# Recognition of SdhE by a helical minibinder

A loop tyrosine stood out in the otherwise largely helical binding site of the target, the FAD assembly factor SdhE from Permianibacter. A 92-residue minibinder was mutated against this surface, and each new design was compared with the best so far, called the working design. Every structure and every judgment of binding here came from computation rather than experiment.

Target sequence: MYENFATMIEQAEKRRLHYQCRRGMLELDVILLPYFEAMADQLDDAGIRRFAALLEEADPDLYTWLMGYGAPENPELLAAVAAIREFTLR

Starting binder sequence: MYERFVRRLLRLFRAFVRGNGLSEEAYERFRSWLRSRPIESREDMHRAIETLETVAERYGPGSEEGRERIRFFIRLLKAYARWMVRKAEEEQ

Here is the predicted structure of the unmutated complex.
């Protein structure tokens, strides 16, 4: 019972984040959706939290950072951006 | 799925051209080439991305930064194409 409840919460959070990856901006969707769908089950709790924090930022900022045109000052956001860019380059 | 791939590829390349200061001729030449041939297979998608890379390199800035931006964009398009194929297979 405890394991089913914890797993249910984790899956609900991943479904919410998956929905948030759909920004309505093609340039972001093509980066975020492949990344999250491939990596969501491999991220630890800190990775999930950093990704969730990144998705709260404005689309123009996300585009700037993910395309490599600039970098966020916040170290947590920087780590999330780096992880996505490293995945995309594989 | 292939018609959607073509439309999205053209939108993404146009945005890349404008955002990175490439000549609009790069977009126009690639669009003309793509319109002259059907994209009906995964091999066609791959060939389209390779052709796009060639066009972007020809019309792009010669700087190291410019070449790195093109490289990232091409890898992005390849990752997206693989994602599209996987999603299409899941819908069957």
């Amino acid at each position: 019972m405890y394991e089913n409840f914890a797993t249910m919460i984790e899956q609900a959070e991943k479904r919410r984040l998956h929905y948030q990856c759909r920004r309505g901006m093609l340039e972001l969707d093509v980066i975020l959706l492949p990344y999250f769908e491939a990596m969501a089950d491999q991220l630890d709790d800190a990775g999930i939290r950093r990704f969730a924090a990144l998705l709260e930022e404005a689309d123009p900022d996300l585009y700037t950072w993910l395309m490599g045109y600039g970098a966020p000052e916040n170290p947590e956001l920087l780590a999330a951006v780096a992880a996505i860019r490293e995945f995309t380059l594989r | 799925m292939y018609e959607r791939f073509v439309r999205r590829l053209l939108r993404l390349f146009r945005a890349f051209v404008r955002g990175n200061g490439l000549s609009e001729e790069a977009y126009e030449r690639f669009r003309s080439w793509l319109r002259s041939r059907p994209i009906e297979s995964r091999e066609d998608m791959h060939r389209a991305i390779e052709t796009l890379e060639t066009v972007a390199e020809r019309y792009g800035p010669g700087s190291e930064e410019g070449r790195e931006r093109i490289r990232f964009f091409i890898r992005l398009l390849k990752a997206y194409a693989r994602w599209m194929v996987r999603k299409a297979e899941e819908e069957q």

On the binder's helix 1, R8, R11, L12 and A15 covered a patch formed by target L26, E27 and V30, while binder N20 hydrogen-bonded to the loop tyrosine, target Y69. Binder helix 4 ran from that tyrosine across a mostly nonpolar surface to target E37.

## A15→K/F72→L

The design carrying A15→K/F72→L ranked far lower than the starting design. Binder A15, on helix 1, had rested against target E27, and binder F72, on helix 4, had nestled among target M67, R85, T88 and L89. The mutant could not be placed reliably on the target. Lysine might have been too long despite its complementary charge, or leucine too small to replace the ring, but the effects could not be separated. Neither mutation was kept.

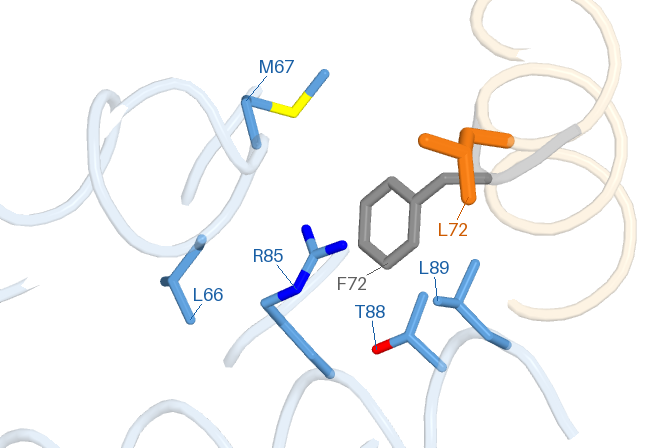
F72→L beside target L66, M67, R85, T88 and L89, with the old side chain in gray, the new one in orange and target residues in blue. The close-ups each come from a single predicted structure, whose polar contacts are dashed; the description keeps to bonds found in a majority of the models.

## F16→A

F16→A was predicted to weaken binding greatly and was discarded. This helix 1 phenylalanine had only grazed target M67 and Y69, yet its removal left no dependable model of the complex. Such light contacts did not explain the loss. The ring may have supported the binder's own helical packing.

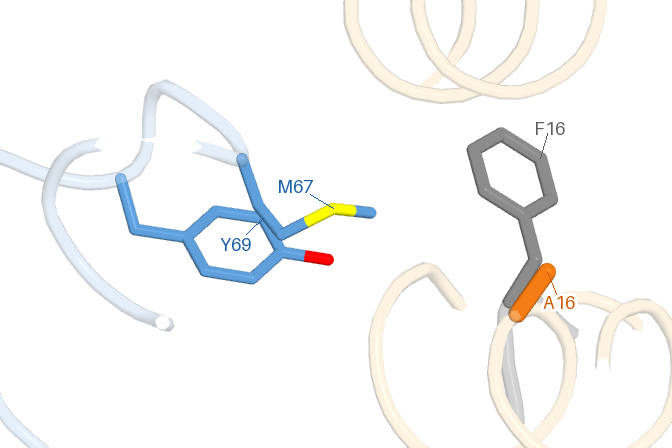
F16→A with target M67 and Y69.

## F73→L/K87→T

With F73→L/K87→T, both on helix 4, predicted affinity was far lower. Binder F73 had brushed target M67, and binder K87 had formed a salt bridge with target E37. Threonine is short and uncharged and could not reproduce that ion pair, while leucine may have altered the packing beneath the interface. The mutant's position was too uncertain to favor either explanation, and the starting design stayed in place.

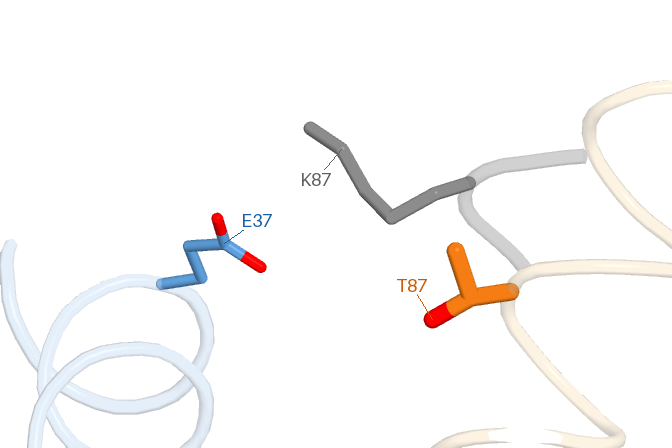
K87→T with target E37.

## F16→L/F72→Y

F16→L/F72→Y ranked far below the working design and was set aside. No trustworthy bound arrangement emerged. Leucine removed the binder ring near target M67 and Y69, and tyrosine added a hydroxyl to the ring that had lain against target M67 and L89. Burying a hydroxyl without a partner is costly, although either mutation could have been responsible.

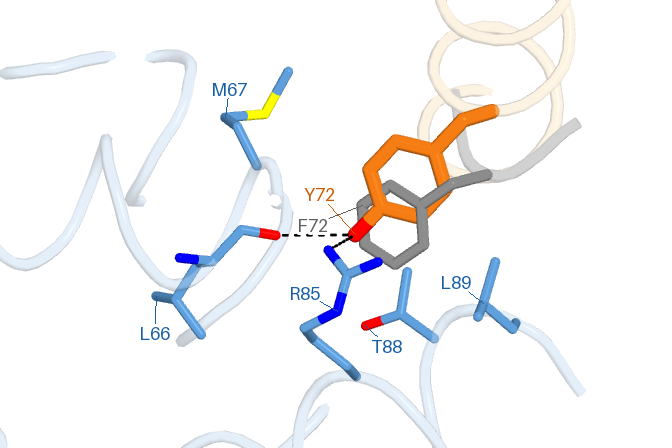
F72→Y with target L66, M67, R85, T88 and L89.

## R8→Q/R69→F

Predicted affinity was much lower for R8→Q/R69→F. Binder R8, on helix 1, had leaned on target L26, and binder R69, on helix 4, on target Y69. Arginine can lay its long stem against a nonpolar neighbor while keeping its charged tip in water, a combination that neither replacement fully offered. The mutant's docking was unresolved, so this remained a conjecture, and the pair was dropped.

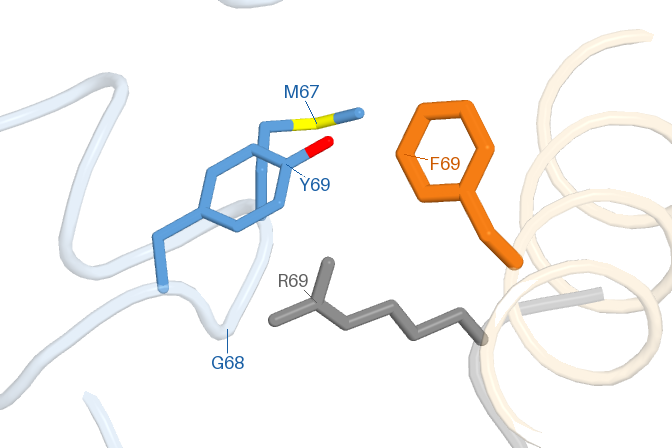
Binder R69→F with target M67, G68 and Y69.

## R8→N/F73→E

R8→N/F73→E was predicted to weaken binding severely, leaving the working design unchanged. Asparagine shortened the binder side chain that had reached target L26, and glutamate placed a charge where a hydrophobic ring had skirted target M67. Lost packing or a partly buried carboxylate might have contributed, but there was no reliable complex to examine.

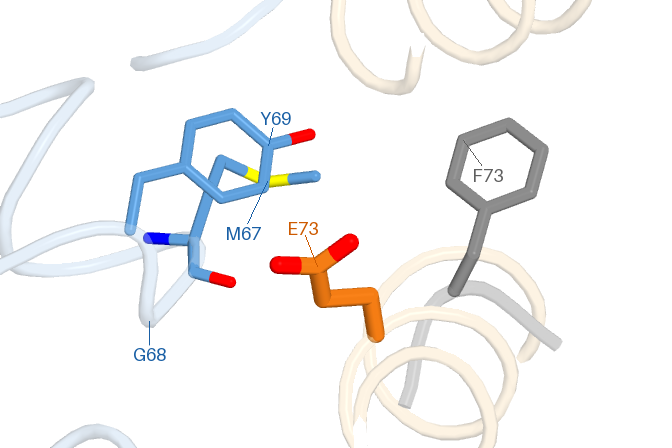
F73→E, laid onto the earlier design's pose, with target M67, G68 and Y69.

## F73→M

The single mutation F73→M ranked far lower and was not retained. Methionine preserved hydrophobic character, yet the binder no longer had a well-defined place on the target. The ring's marginal contact with target M67 hardly accounted for this, suggesting that its shape or rigidity mattered within the binder.

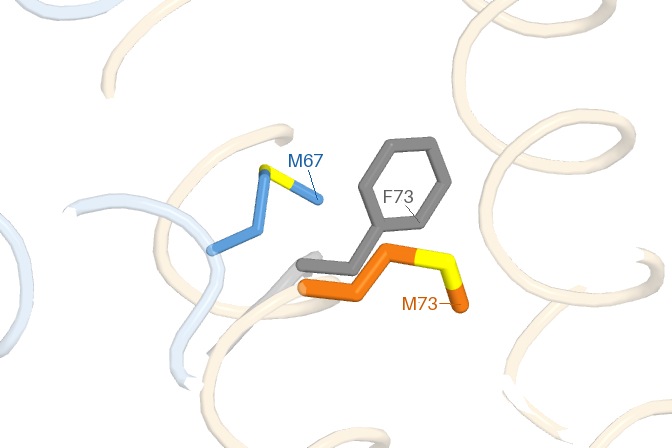
F73→M with target M67.

## K87→Q

For K87→Q, predicted affinity was far lower. Near the end of binder helix 4, glutamine still reached target E37, but a hydrogen bond replaced the salt bridge. Because the partner was the same, the result suggested that positive charge mattered here beyond simple polarity. The lysine was kept.

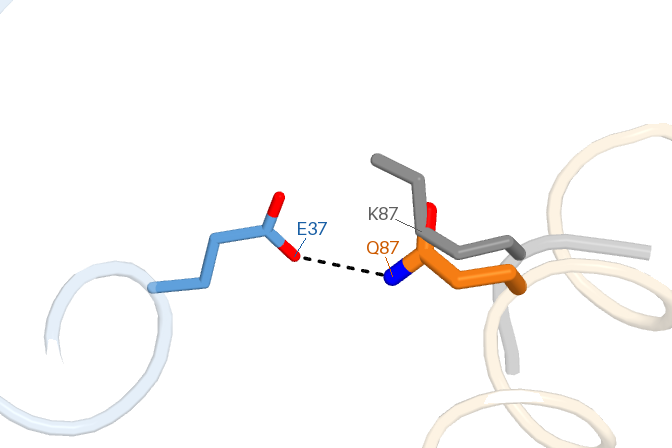
K87→Q with target E37.

## R69→P

R69→P ranked much lower than the working design and was rejected. The binder's proline lost the arginine's contact with target Y69 and found no lasting substitute. A salt bridge appeared between binder E68 and target R85 but evidently did not compensate. Proline, which lacks a backbone amide hydrogen, may also have distorted helix 4.

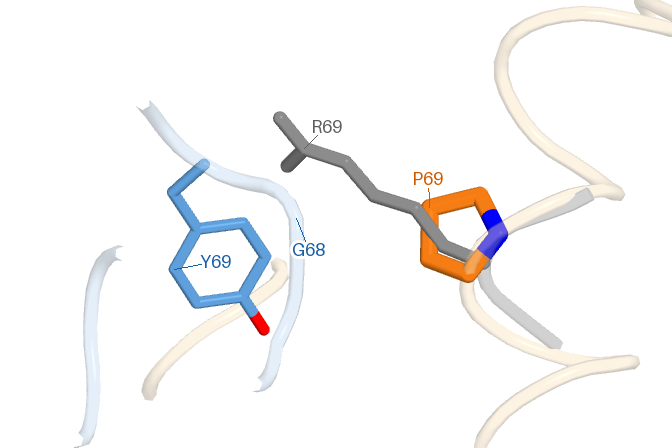
Binder R69→P with target G68 and Y69.

## G19→D

G19→D was predicted to strengthen binding greatly. The glycine, on binder helix 1, had made no persistent contact with the target. Aspartate hydrogen-bonded to target Y63 and lay against both target Y63 and Y69, while binder L76 lost its contact with target T88.

A carboxylate is a good acceptor for a tyrosine hydroxyl, so the gain probably came from giving an unused position a well-matched partner, next to the existing bond from binder N20. Replacing a flexible glycine may also have steadied the helix. This became the working design.

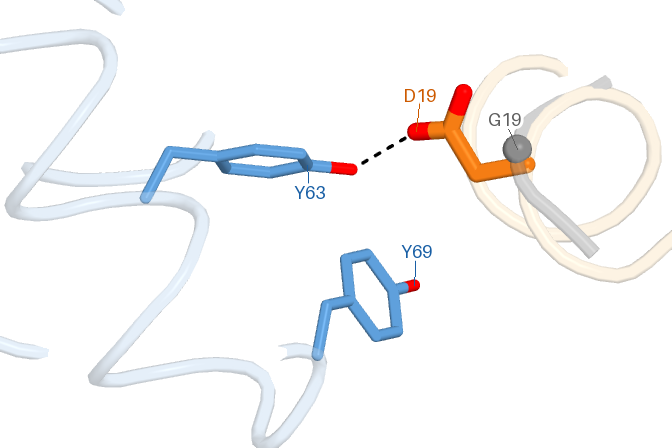
G19→D with target Y63 and Y69.

## R11→Q

Added to the D19 design, R11→Q ranked lower. Glutamine on binder helix 1 touched target L26 as arginine had, and binder L76 regained target T88, so the contacts did not explain the decline. A weaker attraction to nearby target E27 was one possibility. The arginine stayed.

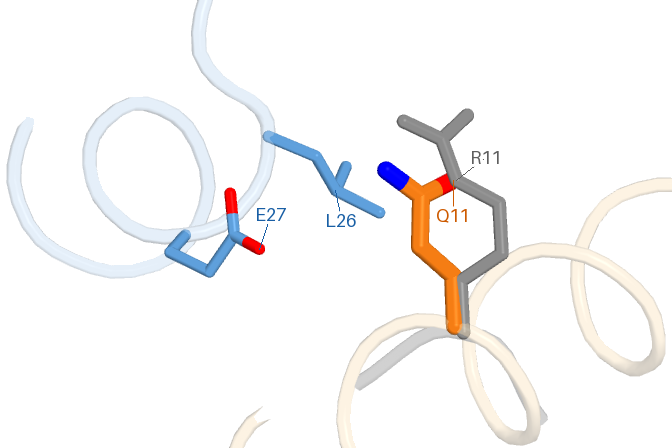
R11→Q with target L26 and E27.

## F72→W

F72→W was predicted to weaken binding and was not adopted. Tryptophan retained the contacts with target M67, R85, T88 and L89 and reached target I31 as well, while binder L76 again met target T88. Wider contact did not mean a better fit. The larger indole may have crowded a recess better matched to phenylalanine.

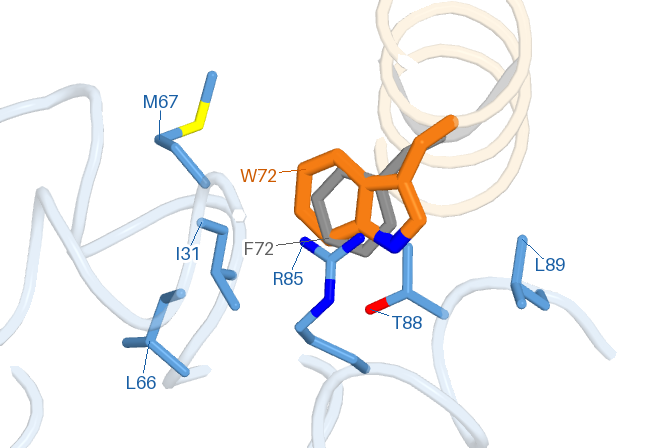
F72→W with target I31, L66, M67, R85, T88 and L89.

## R8→K

Predicted affinity was much lower with R8→K, and the working design kept its arginine. Lysine preserved both the positive charge and the contact with target L26, leaving the size of the loss unexplained. The broad, flat guanidinium group may have offered packing or hydrogen bonding that an amine could not.

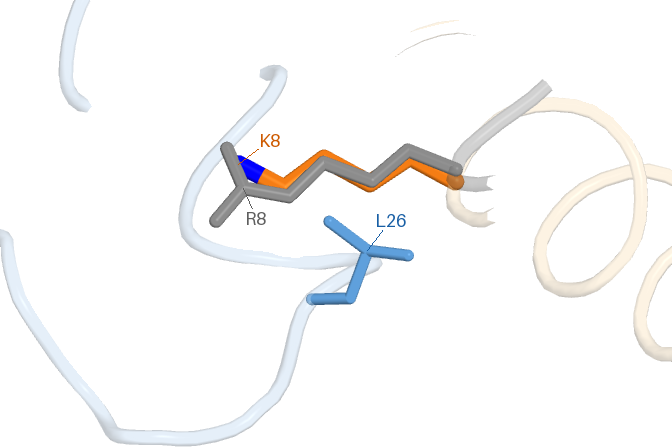
R8→K with target L26.

## W33→Y/R69→H

The W33→Y/R69→H design ranked far lower and was abandoned. Binder W33, on helix 2, had not engaged the target consistently, whereas binder R69 had rested on target Y69. The mutant gave no credible binding geometry. Shrinking the tryptophan might have disturbed the binder's fold, but this design alone could not distinguish that from an effect of histidine.

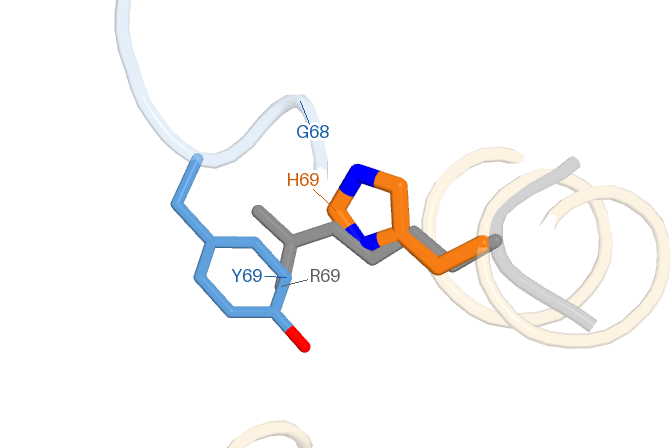
Binder R69→H, laid onto the earlier design's pose, with target G68 and Y69.

## R69→H/R75→A

R69→H/R75→A ranked higher, and both mutations joined D19 in the working design. Binder H69 stayed against target Y69 and added a hydrogen bond to the backbone of target G68. Farther along helix 4, binder A75 still touched target L89, suggesting that this contact did not need a long, charged side chain.

Histidine's compact polar ring plausibly suited the target loop, but neither mutation was tested alone. Its presence here made W33→Y the likelier cause of the preceding loss, unless histidine depended on the accompanying alanine.

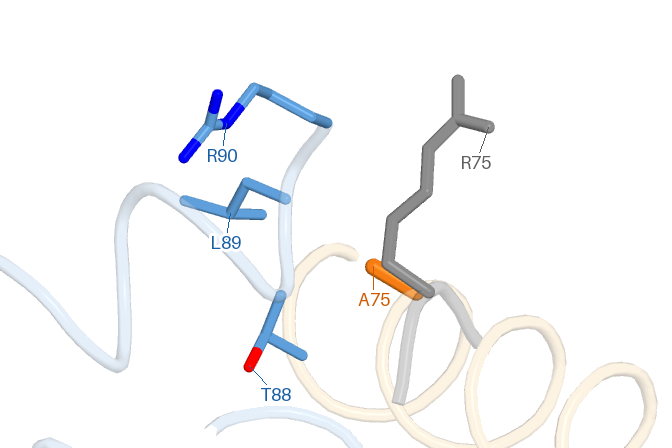
R75→A with target T88, L89 and R90.

## F72→T/A75→I

F72→T/A75→I was predicted to weaken binding sharply and was not carried forward. In the working design, binder F72 had contacted target L66, M67, R85, T88 and L89, with binder A75 also against target L89. The mutant's placement was unreliable. Threonine probably left much of the ring's space empty, and isoleucine a helical turn away may have failed to fill it or caused crowding of its own.

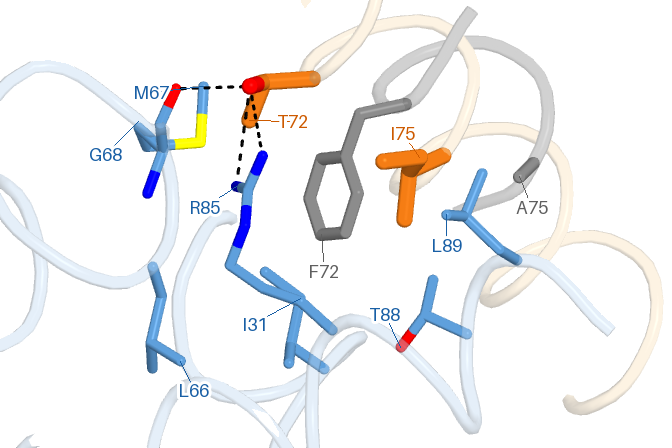
F72→T/A75→I with target I31, L66, M67, G68, R85, T88 and L89.

## G19→D/R69→H/R75→A

The best design overall carried G19→D/R69→H/R75→A. It ranked far higher than the starting design, and its interface was predicted with confidence.

Final binder sequence: MYERFVRRLLRLFRAFVRDNGLSEEAYERFRSWLRSRPIESREDMHRAIETLETVAERYGPGSEEGREHIRFFIALLKAYARWMVRKAEEEQ

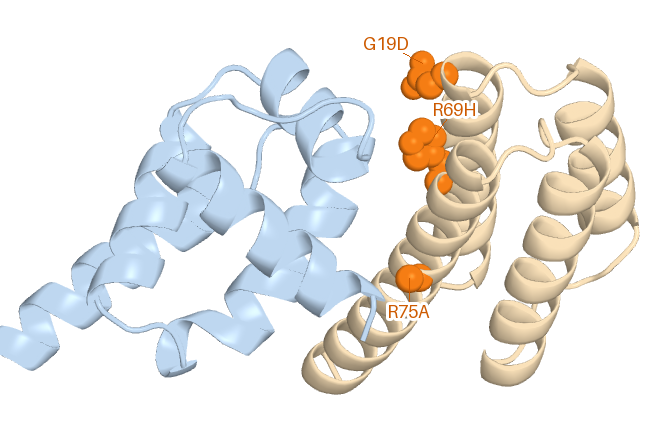
The whole final complex, with the target in pale blue, the binder in pale orange and the side chains from G19→D/R69→H/R75→A as orange spheres.

## What the predictions favored against SdhE

The predictions favored a nonpolar center flanked by specific polar contacts. Binder L12, L76 and Y80 gathered around target V30, and binder F72 sat between target M67 and L89. Phenylalanine was preferred at binder position 72, although only tryptophan was tested there in isolation.

At the target's tyrosines, the favored binder offered aspartate at position 19 to target Y63, the clearest single gain, and retained N20 against target Y69. Binder H69 at the target loop and a small A75 against target L89 were favored as a pair. At the other end of helix 4, binder W83, R86 and K87 converged on target E37, and position 87 appeared to need its positive charge. Beside target L26, arginine was preferred to lysine at binder position 8 and to glutamine at position 11.

The predictions argued against proline at binder position 69, against replacing binder F16 or F73 and, less certainly, against changing binder W33. These aromatic residues made little or no contact with the target, but they may have held the binding helices in position.